Editing a nanobody against an NADH dehydrogenase

Target, an NADH dehydrogenase (possibly one domain) from unclassified Candidatus Gracilibacteria: MQKIIKVCTGKRCSEKFSGYIIKRLEADKKFYHYDENIKIEPSACMGRCENGPNVNFDDEVIGQQNPIKSSEILRKKIEEWKKSN

Starting nanobody, numbered sequentially rather than by an antibody scheme: QVQLQESGGGLVQPGGSLRLSCAASGSTSSIDLMGWYRQVPGKERELVATIDRGGRTLFADSARGRFTISRGNAKNTVYLQMNNLKPEDTAVYYCWSLTVLLPDPDTWGQGTQVTVSS

Computed backbone of the complex, before any changes:
Amino acid sequence: MQKIIKVCTGKRCSEKFSGYIIKRLEADKKFYHYDENIKIEPSACMGRCENGPNVNFDDEVIGQQNPIKSSEILRKKIEEWKKSN
Amino acid sequence: QVQLQESGGGLVQPGGSLRLSCAASGSTSSIDLMGWYRQVPGKERELVATIDRGGRTLFADSARGRFTISRGNAKNTVYLQMNNLKPEDTAVYYCWSLTVLLPDPDTWGQGTQVTVSS
């Protein structure tokens, strides 16, 4: 089952450069050889854009993200997902 | 690797202006973001302003309307123009860069002191 990561690209999140989070996570999934298991999508506002940028890591929304924080979270999630398969 | 060197800090009276400069060297062609953070002793570093490769800017609320950020011709230098300075702006100002695709993506300068006092 493919995991879905949604990165908020609503106005307030985009003004905080949320697009660079997408750029980083696309590179990370290839680096970890997990590219076919993850889809990274832009997303509309998740209801907490003032606490943005918001990223949904499949089943968990985390705010105040940047490329560095999101990259570390994705690495840990990939480790967890590999173990449960 | 990217190296950052700040300049332009100093002592200024309230209401005055300063212009900070940051020169990047090394692997600079891929830098995605450059900008400025500041730190008051005992507090965490806080964002002041950033600018991306395309010229989009982001300002902290405390800086909006008083500060401007710009890039030089080669896009390896960033300038922070600070106007109408207040004592609350007193801090060490750090230049910062982000190259999203590098394994170690962020780099910090050594900092330059800005002091706003009468």

The site was largely helical. The binder's CDR1 and CDR2 met target Lys16, Phe17, Tyr20 and Lys23, while CDR3 lay along Tyr20, Lys23, Arg24, Pro67 and Ile68. All structures, and all gains, losses and ties, were computed estimates rather than measurements. Each variant was built on and compared with the parent sequence, the best design at that point. Edited residues are the binder's, and their contact partners are the target's.

Variant 1. Asp52 to Lys and Arg53 to Asp. In CDR2, Asp52 had packed against Phe17 and Tyr20 and hydrogen-bonded to Tyr20, which Arg53 only grazed. Predicted recognition of the target was far poorer than the parent's. No reliable pose emerged. Lysine cannot accept a hydrogen bond as aspartate does, a plausible cause, although both charges were reversed together.

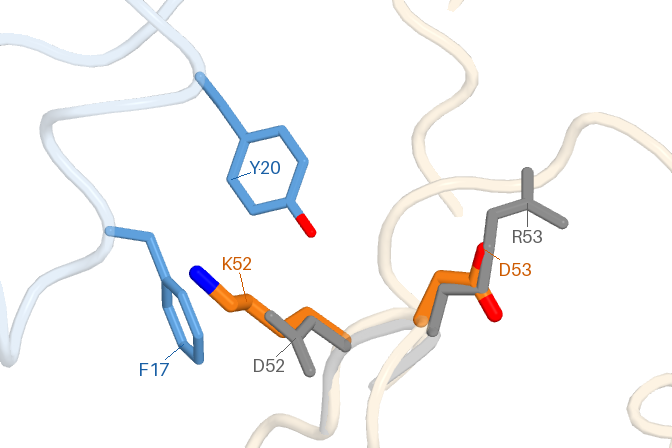
Asp52 to Lys and Arg53 to Asp, laid onto the parent's pose near Phe17 and Tyr20, with old side chains gray, new ones orange and target residues blue. Here and below, any dashes link polar atoms that lie close in one sampled model; the discussion ignores those that don't recur across predictions.

Variant 2. Leu33 to Tyr and Leu101 to Asn. Leu33 in CDR1 had rested on Phe17 and Tyr20, and Leu101 in CDR3 on Lys23. Modelled binding was greatly diminished. The complex could not be placed with confidence. Tyrosine may have crowded the aromatic pair, or asparagine may have given up useful nonpolar contact.

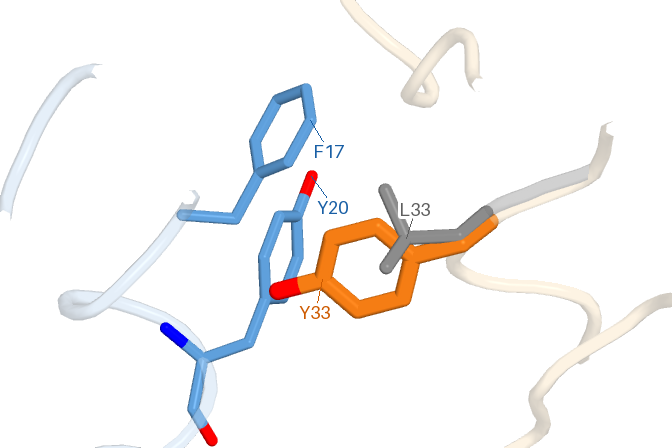
Leu33 to Tyr, laid onto the parent's pose beside Phe17 and Tyr20.

Variant 3. Leu98 to Val. This CDR3 leucine had packed against Pro67 and Ile68. The edit was predicted to leave the binder holding the target far less tightly. No dependable pose remained, probably because the shorter valine could not reach this hydrophobic patch.

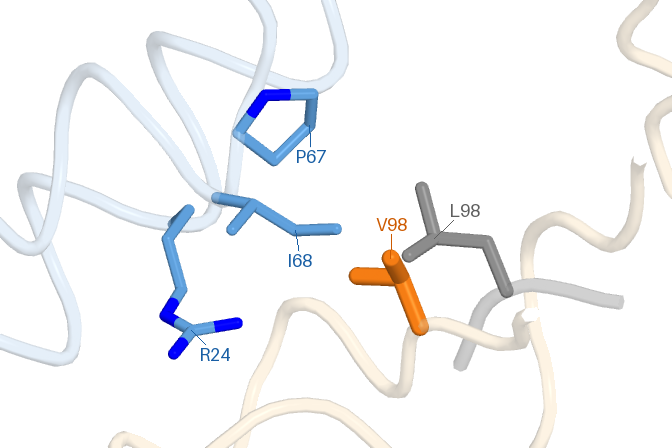
Leu98 to Val, with Arg24, Pro67 and Ile68.

Variant 4. Pro103 to Arg. This CDR3 proline had only brushed Arg24. Computed recognition improved, and the edit was carried forward. Arg103 hydrogen-bonded to Arg24 through its own backbone, lay against Phe31 and hydrogen-bonded to that residue's backbone. Arginine's reach and hydrogen-bond donors, which proline lacks, likely helped.

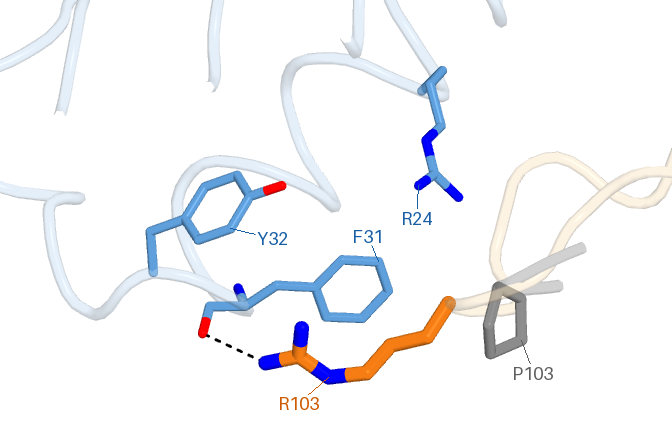
Pro103 to Arg, with Arg24, Phe31 and Tyr32.

Variant 5. Leu101 to Met and Asp106 to Thr. In CDR3, Leu101 had leaned on Lys23 and Asp106 on Ile68. Predicted binding was roughly preserved, and the parent sequence stayed. Met101 only skimmed Arg24, Ala27 and Phe31, while Thr106 still met Ile68. Binder Thr50 gained contact with Phe17, but Asp32 lost its salt bridge to Lys23 and Val100 left Pro67, so the changes may have cancelled.

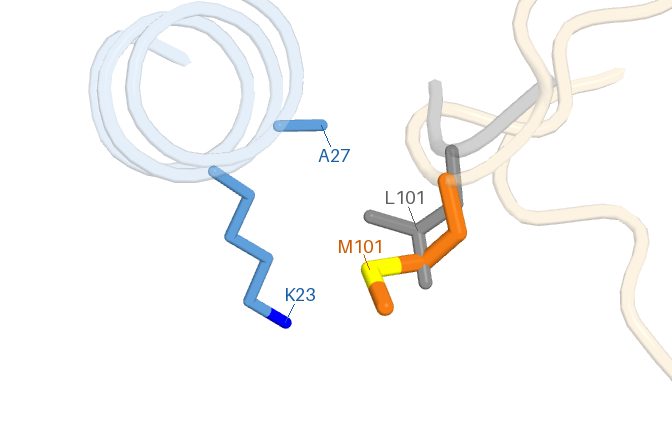
Leu101 to Met, with Lys23 and Ala27.

Variant 6. Leu58 to Ala and Asp104 to Glu. Leu58 in CDR2 had covered Lys16 and Phe17, whereas Asp104 in CDR3 had no steady partner. The variant was expected to bind much less tightly. With no trustworthy pose, the cause was unclear, and neither edit could be blamed alone.

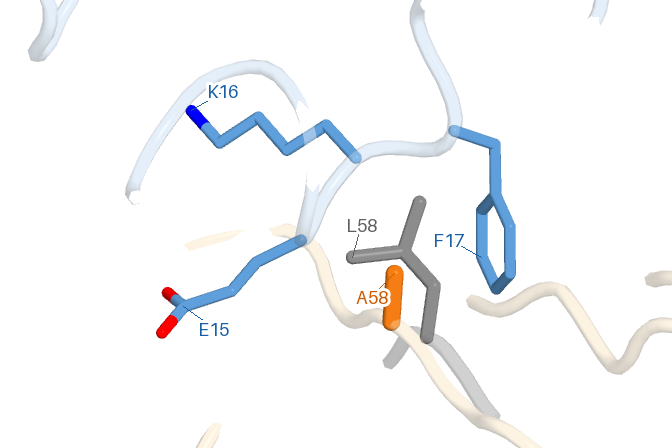
Leu58 to Ala, with Glu15, Lys16 and Phe17.

Variant 7. Leu98 to Phe and Asp104 to Glu. Leu98 had sat on Pro67 and Ile68, and Asp104 had made no lasting contact. Modelled recognition improved, and both edits were kept. Phe98 spanned Arg24, Pro67 and Ile68, while Glu104 still had no steady partner. Binder Thr50 gained Phe17, Asp32 lost its Lys23 salt bridge, and Val100 lost packing against Arg24 and Pro67. The larger ring plausibly filled the patch better, though its effect was not isolated.

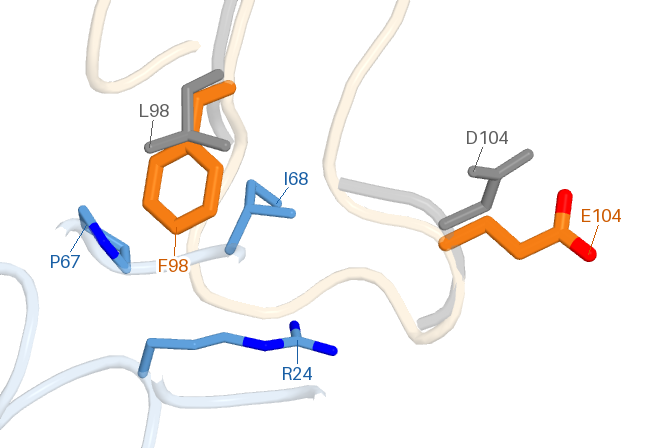
Leu98 to Phe and Asp104 to Glu, with Arg24, Pro67 and Ile68.

Variant 8. Leu101 to Gly and Leu102 to Val. Leu101 now only grazed Ala27 and Phe31, and the Leu102 backbone hydrogen-bonded to Arg24. Computed binding was sharply diminished. Gly101 kept the glancing contacts, but Val102 lost the hydrogen bond and merely brushed Phe31. Binder Phe98 left Pro67 and Ile68, and Asp32 left Tyr20. Tyr37 and Trp96 reaching Ile68, and an Asp106 salt bridge to Arg24, did not compensate. Flexible glycine beside branched valine may have reshaped the loop.

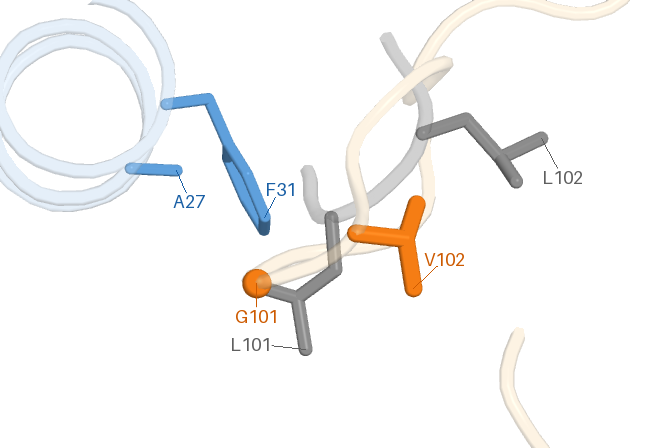
Leu101 to Gly and Leu102 to Val, with Ala27 and Phe31.

Variant 9. Thr57 to Ala and Pro105 to His. Thr57 in CDR2 had lightly touched Phe17, and Pro105 in CDR3 had packed against Arg24 and Ile68. The pair was predicted to loosen binding greatly. No credible pose was found. Losing proline's rigidity and packing seemed the likelier cause, but the edits were not separated.

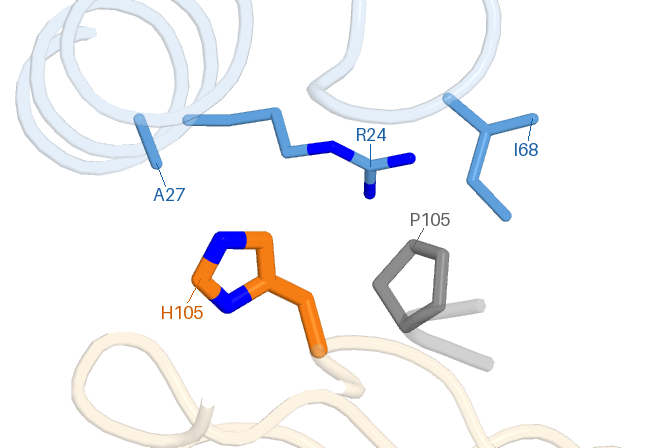
Pro105 to His, with Arg24, Ala27 and Ile68.

Variant 10. Thr50 to Asp and Leu58 to Arg. Both CDR2 residues had touched Phe17, and Leu58 also met Lys16. Predicted recognition was far poorer. Those contacts persisted, and Arg58 added a hydrogen bond to the Lys16 backbone. A carboxylate against an aromatic face, or a positive charge beside lysine, may have outweighed that bond.

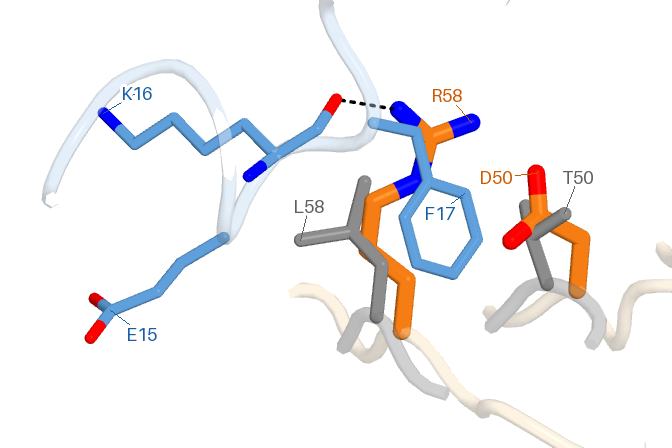
Leu58 to Arg and Thr50 to Asp, with Glu15, Lys16 and Phe17.

Variant 11. Thr50 to Trp and Arg56 to Tyr. Both had packed against Phe17 from CDR2. Modelled binding was diminished. Both new rings met Phe17, and Trp50 also reached Asn66 and Pro67, but binder Asp32 lost Tyr20 and Pro105 lost Ile68. The extra bulk may have nudged the binder out of position.

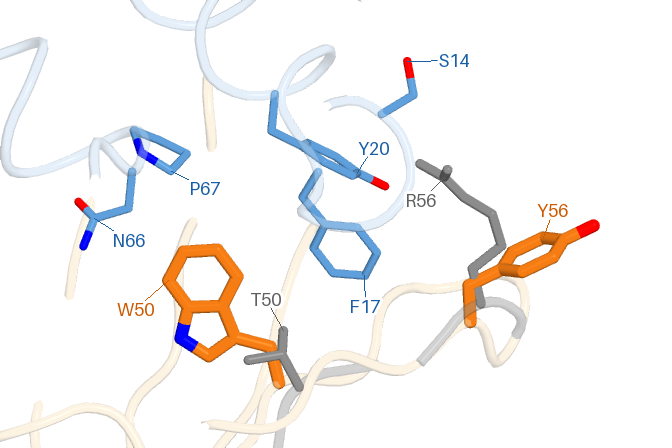
Thr50 to Trp and Arg56 to Tyr, with Ser14, Phe17, Tyr20, Asn66 and Pro67.

Variant 12. Leu101 to Thr and Arg103 to Pro. Leu101 had skimmed Ala27 and Phe31, while Arg103 had lain on Phe31 with a backbone hydrogen bond to Arg24. The variant was expected to bind far less tightly. Pro103 kept both interactions, Thr101 grazed Arg24 and Phe31, and binder Pro105 lost Ile68. These small shifts hardly explained the drop, though it agreed with the preference for arginine in variant 4.

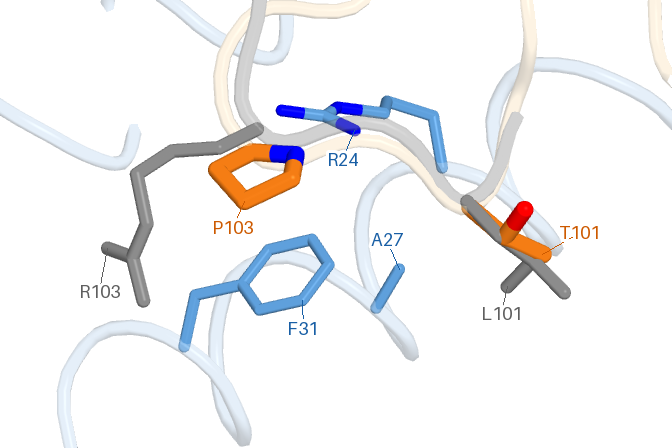
Arg103 to Pro and Leu101 to Thr, with Arg24, Ala27 and Phe31.

Variant 13. Leu58 to Ala and Asp106 to Thr. Leu58 had rested on Lys16 and Phe17, and Asp106 on Ile68. Computed recognition improved, and both edits were carried forward. The new residues kept those partners, and the binder's framework joined in: Tyr37 hydrogen-bonded to Asn66, Leu47 packed against it, and Asp61 formed a salt bridge with Lys16. Binder Asp32 lost Tyr20, and Pro105 lost Ile68. Alanine may have let the framework approach, and uncharged threonine may have suited Ile68. Yet these edits had appeared in variants 6 and 5 without benefit, so any advantage apparently depended on the surrounding sequence.

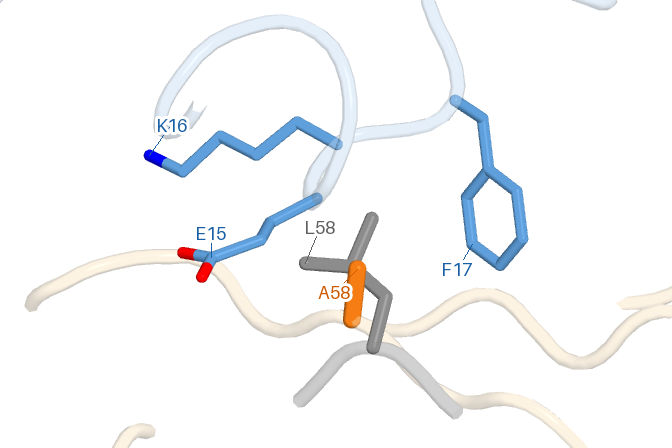
Leu58 to Ala, with Glu15, Lys16 and Phe17.

Variant 14. Asp52 to Tyr and Phe98 to Leu. Asp52 had touched Phe17 and hydrogen-bonded to Tyr20, while Phe98 had covered Arg24, Pro67 and Ile68. Predicted binding was severely diminished. No convincing pose resulted. Leucine had served at position 98 earlier, so suspicion fell more on replacing the small, charged Asp52 with a bulky ring.

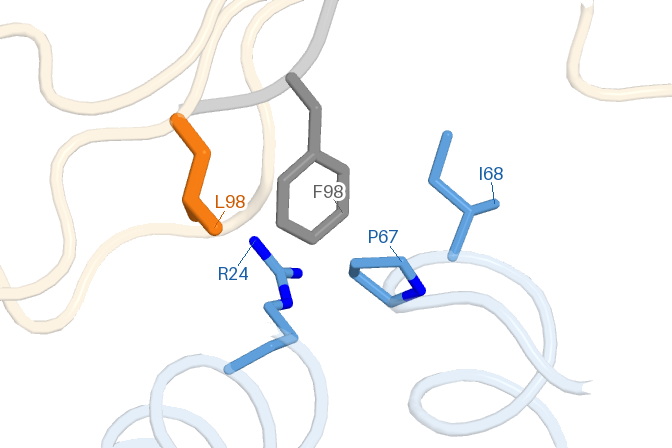
Phe98 to Leu, with Arg24, Pro67 and Ile68.

Variant 15. Leu33 to Tyr and Phe98 to Ala. Leu33 had packed against Tyr20, and Phe98 against Arg24, Pro67 and Ile68. The edits were predicted to leave a much weaker hold on the target. The pose was unreliable. Alanine probably left the hydrophobic patch uncovered, as inferred for valine, and Tyr33 may have added crowding.

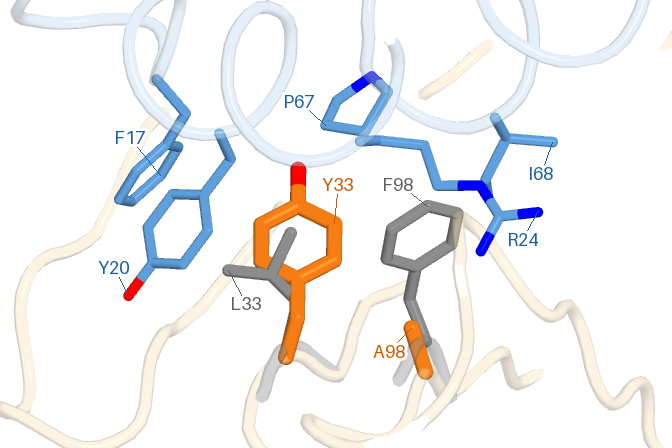
Leu33 to Tyr and Phe98 to Ala, laid onto the parent's pose with Phe17, Tyr20, Arg24, Pro67 and Ile68.

Variant 16. Arg56 to Pro and Val100 to Ile. Arg56 had met Phe17, and Val100 had rested on Lys23 with a backbone hydrogen bond to Arg24. Modelled recognition was far poorer. All these contacts survived, and Ile100 added Tyr20, so the contacts did not explain the loss. Proline might have strained CDR2.

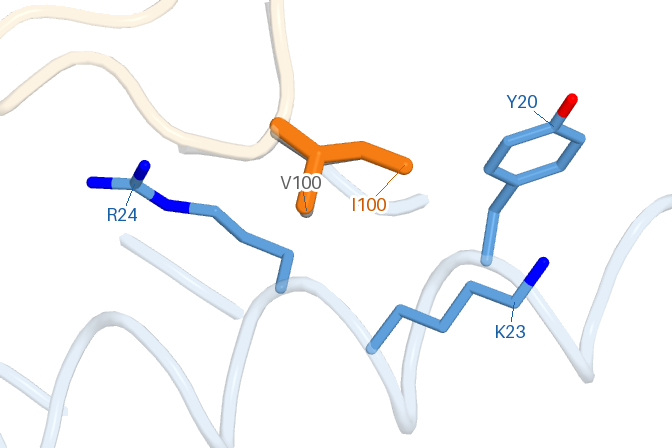
Val100 to Ile, with Tyr20, Lys23 and Arg24.

Variant 17. Leu101 to Met and Leu102 to Phe. Leu101 had brushed Arg24, Ala27 and Phe31, and the Leu102 backbone had hydrogen-bonded to Arg24. Computed binding was about preserved, and the parent sequence stayed. Both positions kept their contacts, although binder Asp61 lost its Lys16 salt bridge. Glancing and backbone contacts probably tolerated these similarly hydrophobic replacements.

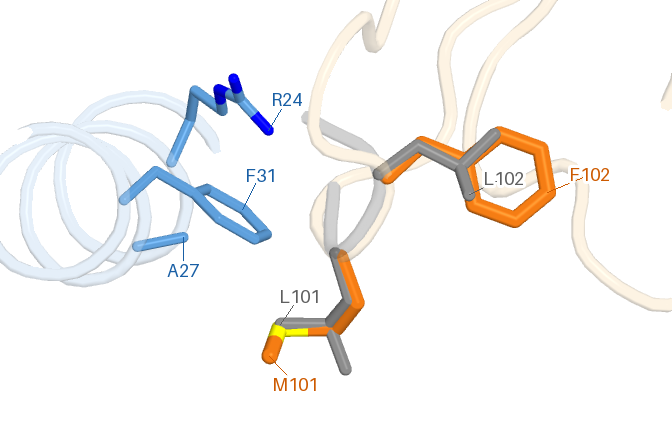
Leu102 to Phe and Leu101 to Met, with Arg24, Ala27 and Phe31.

The best design was variant 13, carrying Leu58 to Ala, Leu98 to Phe, Pro103 to Arg, Asp104 to Glu and Asp106 to Thr. It was predicted to bind far better than the starting nanobody.

Final sequence: QVQLQESGGGLVQPGGSLRLSCAASGSTSSIDLMGWYRQVPGKERELVATIDRGGRTAFADSARGRFTISRGNAKNTVYLQMNNLKPEDTAVYYCWSFTVLLREPTTWGQGTQVTVSS

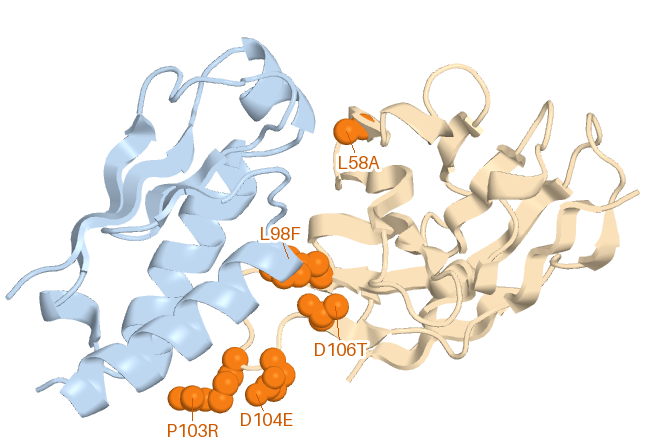
The final complex, with the target pale blue, the binder pale orange and side chains that differ from the start as orange spheres.

In this confidently modelled interface, binder Glu104 also formed a salt bridge with target Arg75, and Trp96 and Trp108 packed against Ile68. Binder Arg64 lay near the like-charged Lys16, a possible liability.

The predictions favored a large hydrophobic side chain at binder position 98, with phenylalanine spanning target Arg24, Pro67 and Ile68. They favored Arg103 against Phe31, Pro105 against Arg24, and a CDR3 shape offering Arg24 backbone hydrogen bonds from positions 100, 102 and 103. Around target Phe17 and Tyr20, they favored keeping Leu33, Thr50, Arg56 and the hydrogen-bonding Asp52. Ala58 with Thr106 suited the final background, in which the framework engaged Lys16 and Asn66. Shortening residue 98 below leucine was the clearest thing to avoid. On the less certain evidence of paired edits, the predictions also disfavored added bulk at 33, 50 or 52, new charges at 50 or 58, proline at 56, and small or polar residues at 101.